Interviewer: The target is an ANTAR domain-containing protein: MFVAWVASLPDVTDEEASVLQAVGFLSASLRISADLAFVALRTEADTTGLDLAAVAREVLTHRRSIAAPRPEGCPCA

The starting minibinder is: PIIRIYIAKEDRRINVKIEPEELSPEELDDVLLASGLIGRFANNRPGVEISMVQPSPGTLIHKIKVDDEEDVDEILEEIVDLVRPLGRVEIKFR

Folding the sequences together gives this model.
């Protein structure tokens, strides 16, 4: 889903680029798929009330850490 | 699957093109992974600006502008080191 969305973007805004880059970084750092990384990023934005692009920029600037999506109820490090 | 990463430098601009060979889901994940590492790097380094375009499906070009010409070679080397383990890297100077 997310990967197909990326493939369909002819012009990428700065906001979309930040989101794409944050998804890629989370995928790399958490060793999860891009689809799961996007879910994690979106969940953080929903939880904090911030724009998705704002959360992405915080992740990219080392100001926000996002945990891997996990089975319910286990906030492990 | 190995993605291709082309790095070109001209004056104070560094363009990083990342593309898959076959547009497989695994390669597209790797393209995004490389893009994310570059984006994190650029967003944590003062004196650089980054933008991105997708000229074709699955192919991303990161346009990095370096404020100070004296930093360009250092930043280029850091980018090369960052992406070298991720795929096949080609470097061209103009």
């Amino acid at each position: 889903m997310f990967v197909a969305w990326v493939a369909s973007l002819p012009d990428v805004t700065d906001e979309e680029a930040s989101v794409l880059q944050a998804v890629g970084f989370l995928s790399a750092s958490l060793r999860i798929s891009a689809d799961l990384a996007f879910v994690a990023l979106r969940t953080e934005a929903d939880t904090t009330g911030l724009d998705l692009a704002a959360v992405a920029r915080e992740v990219l600037t080392h100001r926000r850490s996002i945990a891997a999506p996990r089975p319910e109820g286990c906030p492990c490090a | 699957p190995i993605i291709r990463i082309y790095i070109a430098k001209e004056d104070r601009r560094i363009n990083v093109k990342i593309e898959p060979e076959e547009l497989s889901p695994e390669e597209l994940d790797d393209v995004l992974l490389a893009s994310g590492l570059i984006g994190r790097f650029a967003n944590n380094r003062p004196g650089v600006e980054i933008s991105m375009v997708q000229p074709s499906p699955g192919t991303l070009i990161h346009k990095i502008k370096v404020d100070d010409e004296e930093d360009v070679d250092e930043i280029l080397e850091e980018i090369v080191d960052l992406v070298r383990p991720l795929g096949r890297v080609e470097i061209k100077f103009r």

Designer: All structures and binding effects here are computed predictions, not experimental measurements.

Interviewer: The first candidate changes the binder's Leu28 and Leu32 to Ala. Leu28 touches target Val3, and Leu32 meets target Phe2, Val6 and Leu20. Any binding benefit?

Designer: None. It's a large predicted liability. No reliable pose emerges, probably because trimming both helix residues removes too much hydrophobic surface.

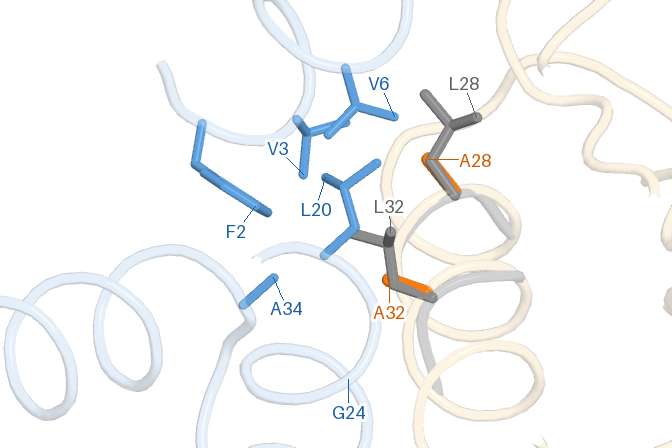
Leu28 and Leu32 to Ala, overlaid on the earlier pose, with old side chains gray, new ones orange and target residues, including Phe2, Val3, Val6 and Leu20, blue. Only one of the repeated predictions is pictured each time, with dashes for its possible hydrogen bonds; the text goes by what most predictions agree on, which may be fewer bonds.

Interviewer: Binder Asp29 grazes target Val3, Ser33 and Ala34, while Met52, on the third strand, rests against target Ala17 and Leu20. Summarise the consequence of Asp29 to Ser with Met52 to Tyr.

Designer: Greatly reduced predicted binding, again without a dependable pose. A rigid ring may not fit where flexible methionine does, but either replacement could be responsible.

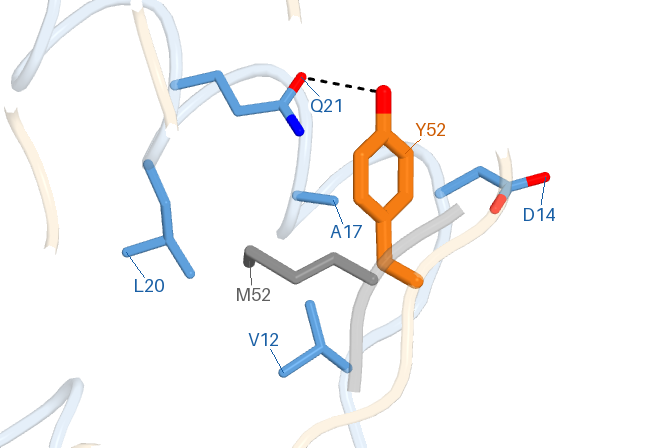
Met52 to Tyr, near target Val12, Ala17, Leu20 and Gln21.

Interviewer: Leu33, on the binder's first helix, touches target Ala28. Is Leu33 to Arg likely to hurt?

Designer: No, it should help greatly, and this candidate becomes the incumbent. Arginine keeps that contact and hydrogen-bonds to target Ser27 and the backbone of target Ile32. Its long stem apparently preserves packing while its tip reaches polar partners that leucine cannot use.

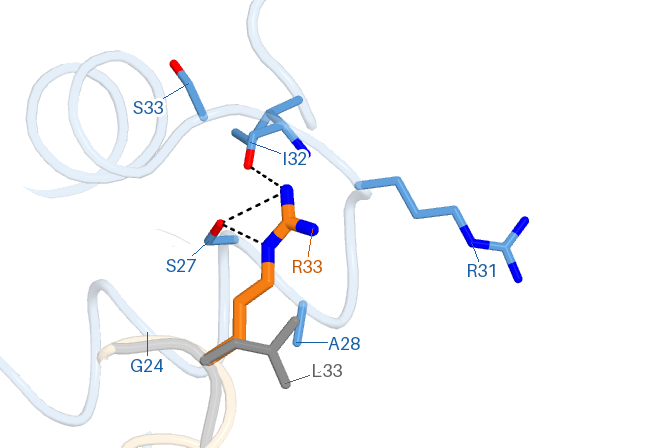
Leu33 to Arg, near target Ser27, Ala28 and Ile32.

Interviewer: Binder Leu32 meets target Phe2, Val6 and Leu20. Binder Arg40 lies against target Phe25, Leu60 and His62, hydrogen-bonding to His62 and the Val59 backbone. Gain, loss or no change from Leu32 to Ile with Arg40 to Met?

Designer: Essentially no predicted change, so the incumbent stays. Isoleucine trades target Leu20 for Val3, Val23 and Ala34. Methionine keeps arginine's packing without its hydrogen bonds. Both may be tolerated, or their effects may cancel.

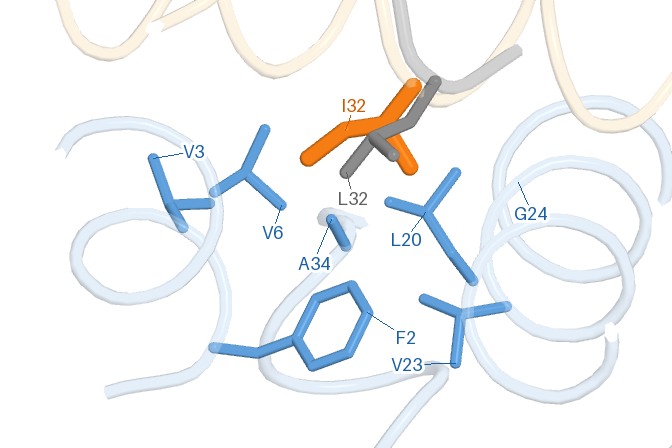
Leu32 to Ile, near target Phe2, Val6, Leu20 and Val23.

Interviewer: Binder Leu37, on the same helix, touches target Ala28. Is Leu37 to Tyr expected to increase affinity?

Designer: No; little change is expected, and leucine stays. Tyrosine reaches the same alanine, so its extra bulk seems to add nothing.

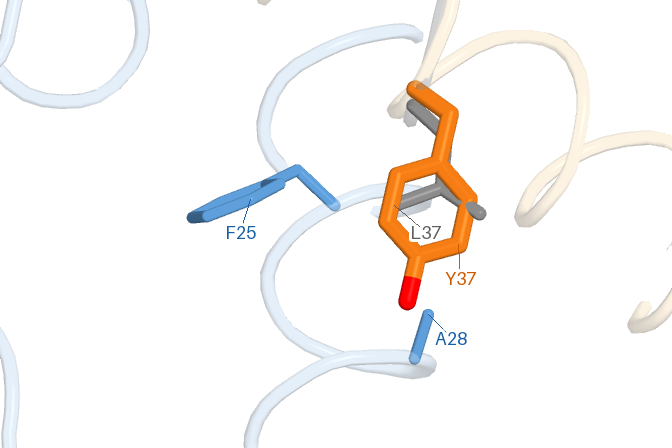
Leu37 to Tyr, beside target Phe25 and Ala28.

Interviewer: Neither Asn15, on the binder's second strand, nor Glu27, on its first helix, steadily contacts the target. Any benefit from Asn15 to Tyr with Glu27 to Asp?

Designer: Yes, a predicted benefit, and both carry forward. Tyr15 covers target Phe2, Val3 and Val6. The pose shifts, bringing binder Tyr6 and Lys17 against that phenylalanine and giving binder Met52 a backbone hydrogen bond with target Val12. Asp27 makes no steady contact, so the ring on this hydrophobic patch is the likelier contributor, though it isn't tested alone.

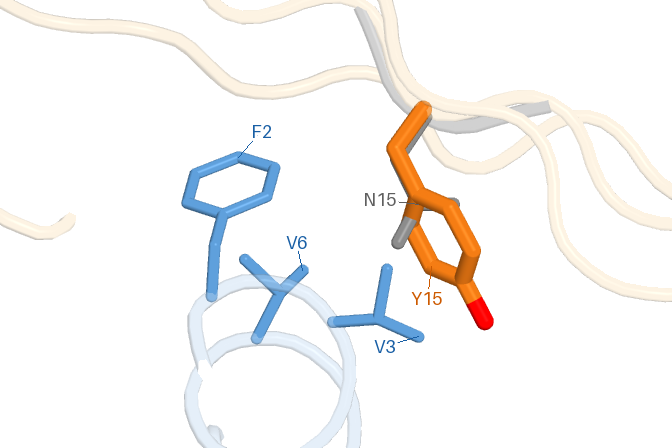
Asn15 to Tyr, with the old binder overlaid on the new pose, beside target Phe2, Val3 and Val6.

Interviewer: Binder Arg40 still bonds to target Val59 and His62, and binder Asn43 touches target Leu60. Summarise the effect of Arg40 to Ile with Asn43 to Glu.

Designer: Reduced predicted binding. Both positions keep their packing partners, but arginine's hydrogen bonds vanish. The methionine candidate loses those too without falling behind, so isoleucine's branched shape or the new negative charge may matter more.

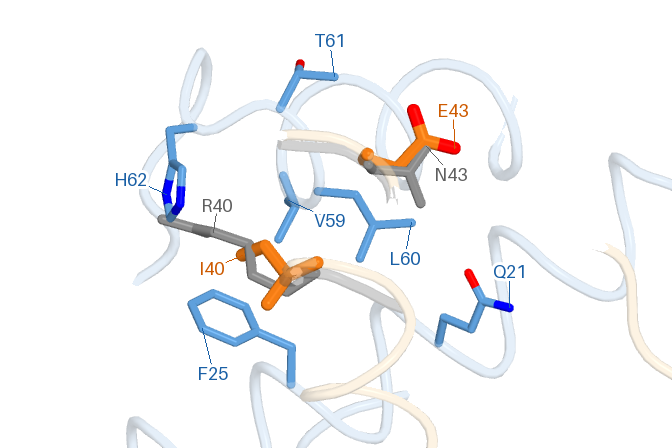
Arg40 to Ile and Asn43 to Glu, near target Phe25, Val59, Leu60 and His62.

Interviewer: Binder Tyr15 covers target Phe2, Val3 and Val6, and binder Met52 meets target Val12, Ala17 and Leu20. Gain, loss or no change from Tyr15 to Arg with Met52 to Lys?

Designer: A predicted loss. The pose shifts, Arg15 finds no steady partner, and Lys52 exchanges methionine's packing and backbone bond for a salt bridge with target Asp11. That charge pair apparently cannot repay the lost hydrophobic contacts.

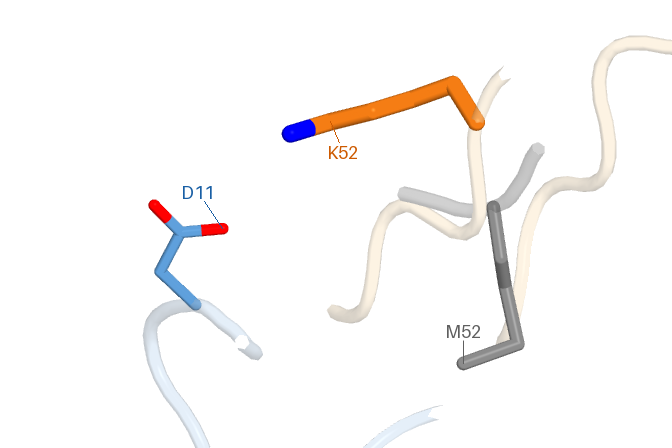
Met52 to Lys, with the old binder overlaid on the new pose, beside target Asp11.

Interviewer: Binder Asp27 has no steady target contact, and its helix neighbour Ser35 only brushes target Gln21. Is Asp27 to Glu with Ser35 to Thr expected to increase affinity?

Designer: Yes, an increase is expected, making this the incumbent. Thr35 settles against target Gln21, as does binder Met52, which leaves target Leu20. The restored Glu27 has no steady partner, so threonine's extra methyl group plausibly helps by filling a small gap, although the pair isn't separated.

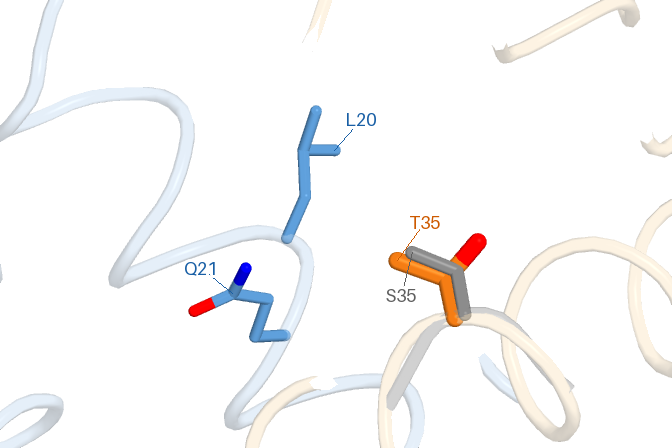
Ser35 to Thr, beside target Leu20 and Gln21.

Interviewer: Binder Asp29 now hydrogen-bonds to the backbone of target Ala34, and binder Ser51 skims target Asp11. Any benefit from Asp29 to Tyr with Ser51 to Gln?

Designer: None. It's a large predicted liability. Tyr29 touches target Val3, Ser33 and Ala34 and bonds to Asp35, but the backbone bond disappears, and Gln51 has no steady contact. Binder Tyr6 and Tyr15 both lose target Phe2, suggesting that the new bulk disturbs nearby packing.

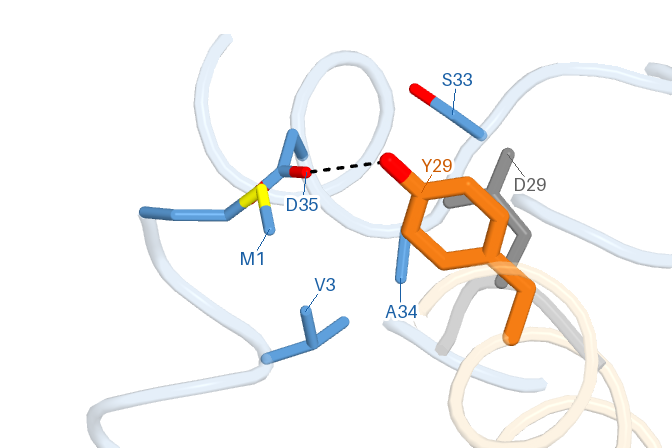
Asp29 to Tyr, near target Val3, Ser33, Ala34 and Asp35.

Interviewer: Binder Leu32 touches target Leu20, and Ile61, on the binder's fourth strand, meets target Phe2, Trp5 and Val6. Summarise the consequence of Leu32 to Asp with Ile61 to Trp.

Designer: Sharply reduced predicted binding. Asp32 touches only target Ala34, and Trp61 loses target Trp5. A charge in hydrophobic surroundings and an oversized ring could each contribute.

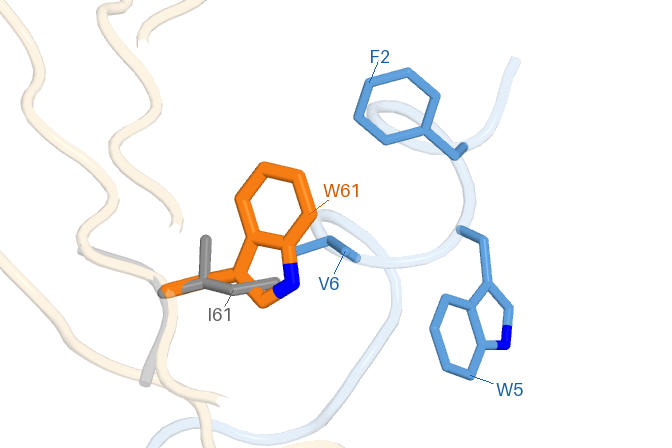
Ile61 to Trp, beside target Phe2, Trp5 and Val6.

Interviewer: Binder Tyr15 covers target Phe2, Val3 and Val6, and binder Asn43 touches target Leu60. Is Tyr15 to Trp with Asn43 to Phe likely to hurt?

Designer: Yes, it's predicted to hurt. Trp15 misses target Phe2, Phe43 gains no new partner, and binder Ile61 loses target Trp5. The larger rings may fit less well.

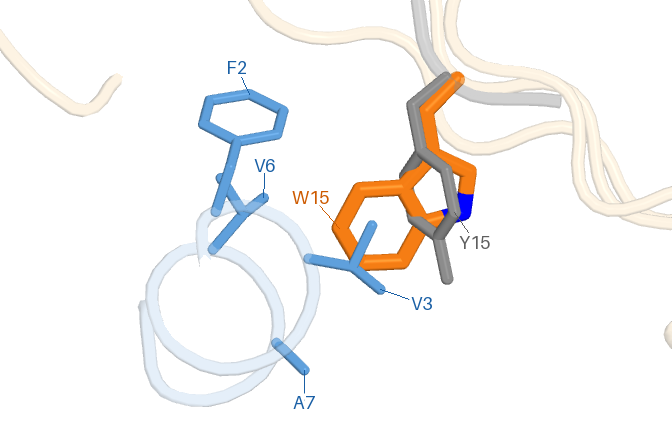
Tyr15 to Trp, near target Phe2, Val3, Val6 and Ala7.

Interviewer: Binder Arg33 bonds to target Ser27 and Ile32. Binder Asn44 bonds to the backbone of target Leu60 and touches target His62. Gain, loss or no change from Arg33 to Ser with Asn44 to Gly?

Designer: A large predicted loss. Serine keeps only target Ala28, and glycine hardly reaches the target. The missing hydrogen bonds probably matter, and glycine may also loosen the helix.

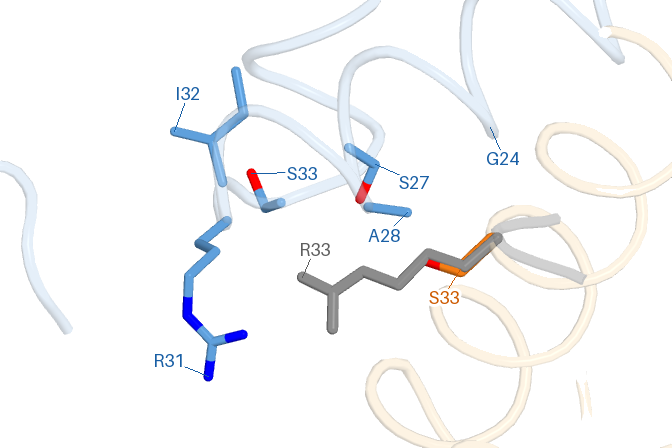
Arg33 to Ser, near target Ser27, Ala28 and Ile32.

Interviewer: With binder Tyr15 on the target's Phe2 patch and Arg33 holding those same bonds, is Tyr15 to Asn with Arg33 to Ser expected to increase affinity?

Designer: No; a large decrease is expected. Asn15 has no steady contact, Ser33 keeps only target Ala28, and the pose shifts, with binder Met52 losing its backbone bond. This fits the earlier gains involving both positions.

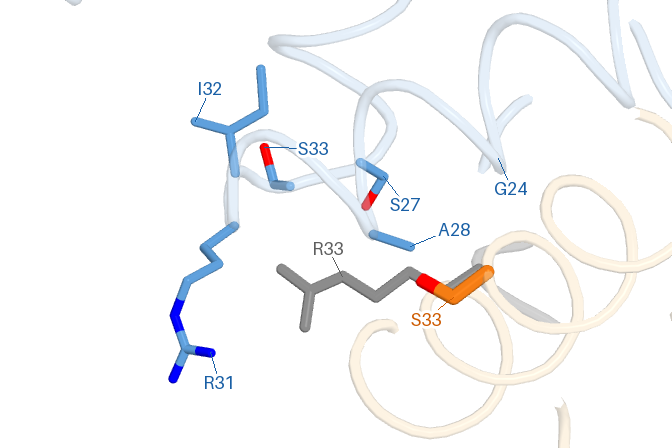
Arg33 to Ser, beside target Ser27, Ala28, Arg31 and Ile32.

Interviewer: Binder Tyr15 covers that same patch, while Gln54, in a binder loop, just grazes target Val12. Any benefit from Tyr15 to Trp with Gln54 to Ile?

Designer: None. It's a large predicted liability. Here tryptophan keeps tyrosine's partners, and isoleucine rests against target Val12. Binder Tyr6 loses target Phe2 and binder Leu32 loses target Leu20, but the contacts don't readily explain so large a drop.

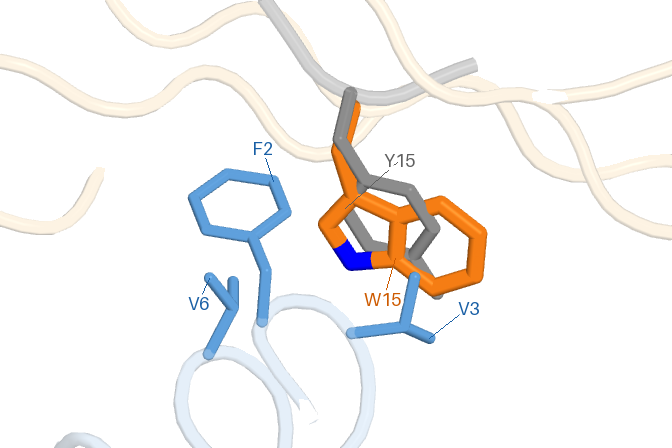
Tyr15 to Trp, beside target Phe2, Val3 and Val6.

Interviewer: Tyr6, on the binder's first strand, touches target Phe2, and binder Leu32 touches target Leu20. Summarise the effect of Tyr6 to Arg with Leu32 to Glu.

Designer: Greatly reduced predicted binding. Arg6 has no steady partner, and binder Tyr15 also loses target Phe2. Glu32 meets target Leu20, Val23, Gly24 and Ala34, but none offsets its charge, so burying it is probably costly.

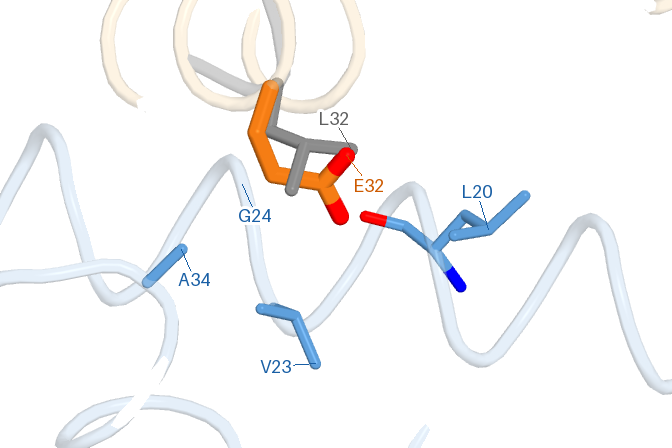
Leu32 to Glu, near target Leu20, Val23, Gly24 and Ala34.

Interviewer: Which design is best overall?

Designer: The one carrying Asn15 to Tyr, Leu33 to Arg and Ser35 to Thr. It is predicted to bind far better than the start, with a confidently modelled interface: PIIRIYIAKEDRRIYVKIEPEELSPEELDDVLRATGLIGRFANNRPGVEISMVQPSPGTLIHKIKVDDEEDVDEILEEIVDLVRPLGRVEIKFR

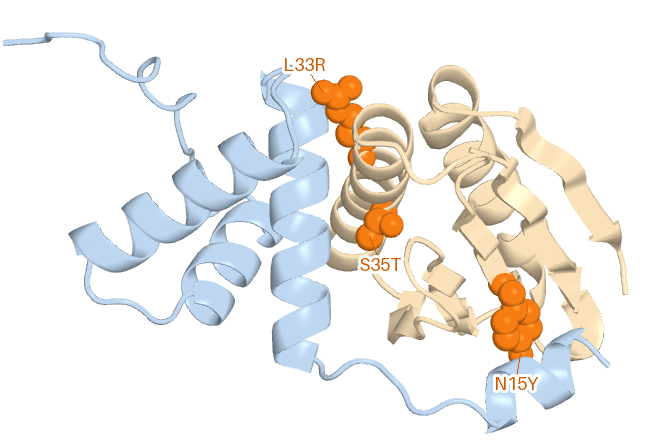
The final complex, with the target pale blue, the binder pale orange and side chains differing from the start as orange spheres.

Interviewer: What does this target want from a binder?

Designer: The predictions most clearly favor arginine at binder position 33, reaching target Ser27 and the Ile32 backbone. On evidence from paired replacements, they also favor binder Tyr15, Tyr6 and Ile61 around the target's hydrophobic Phe2 patch, threonine at 35 against target Gln21, an aliphatic side chain at 32 and flexible methionine at 52. Binder Asp29, Arg40 and Asn44 hydrogen-bond to the target's backbone, though methionine may serve at 40.

They disfavor candidates that shorten binder position 33, strip both 28 and 32, put charges at 6, 15, 32 or 52, or add larger rings at 15, 29, 52 or 61. Suitable shape and chemistry appear to matter more than touching additional residues.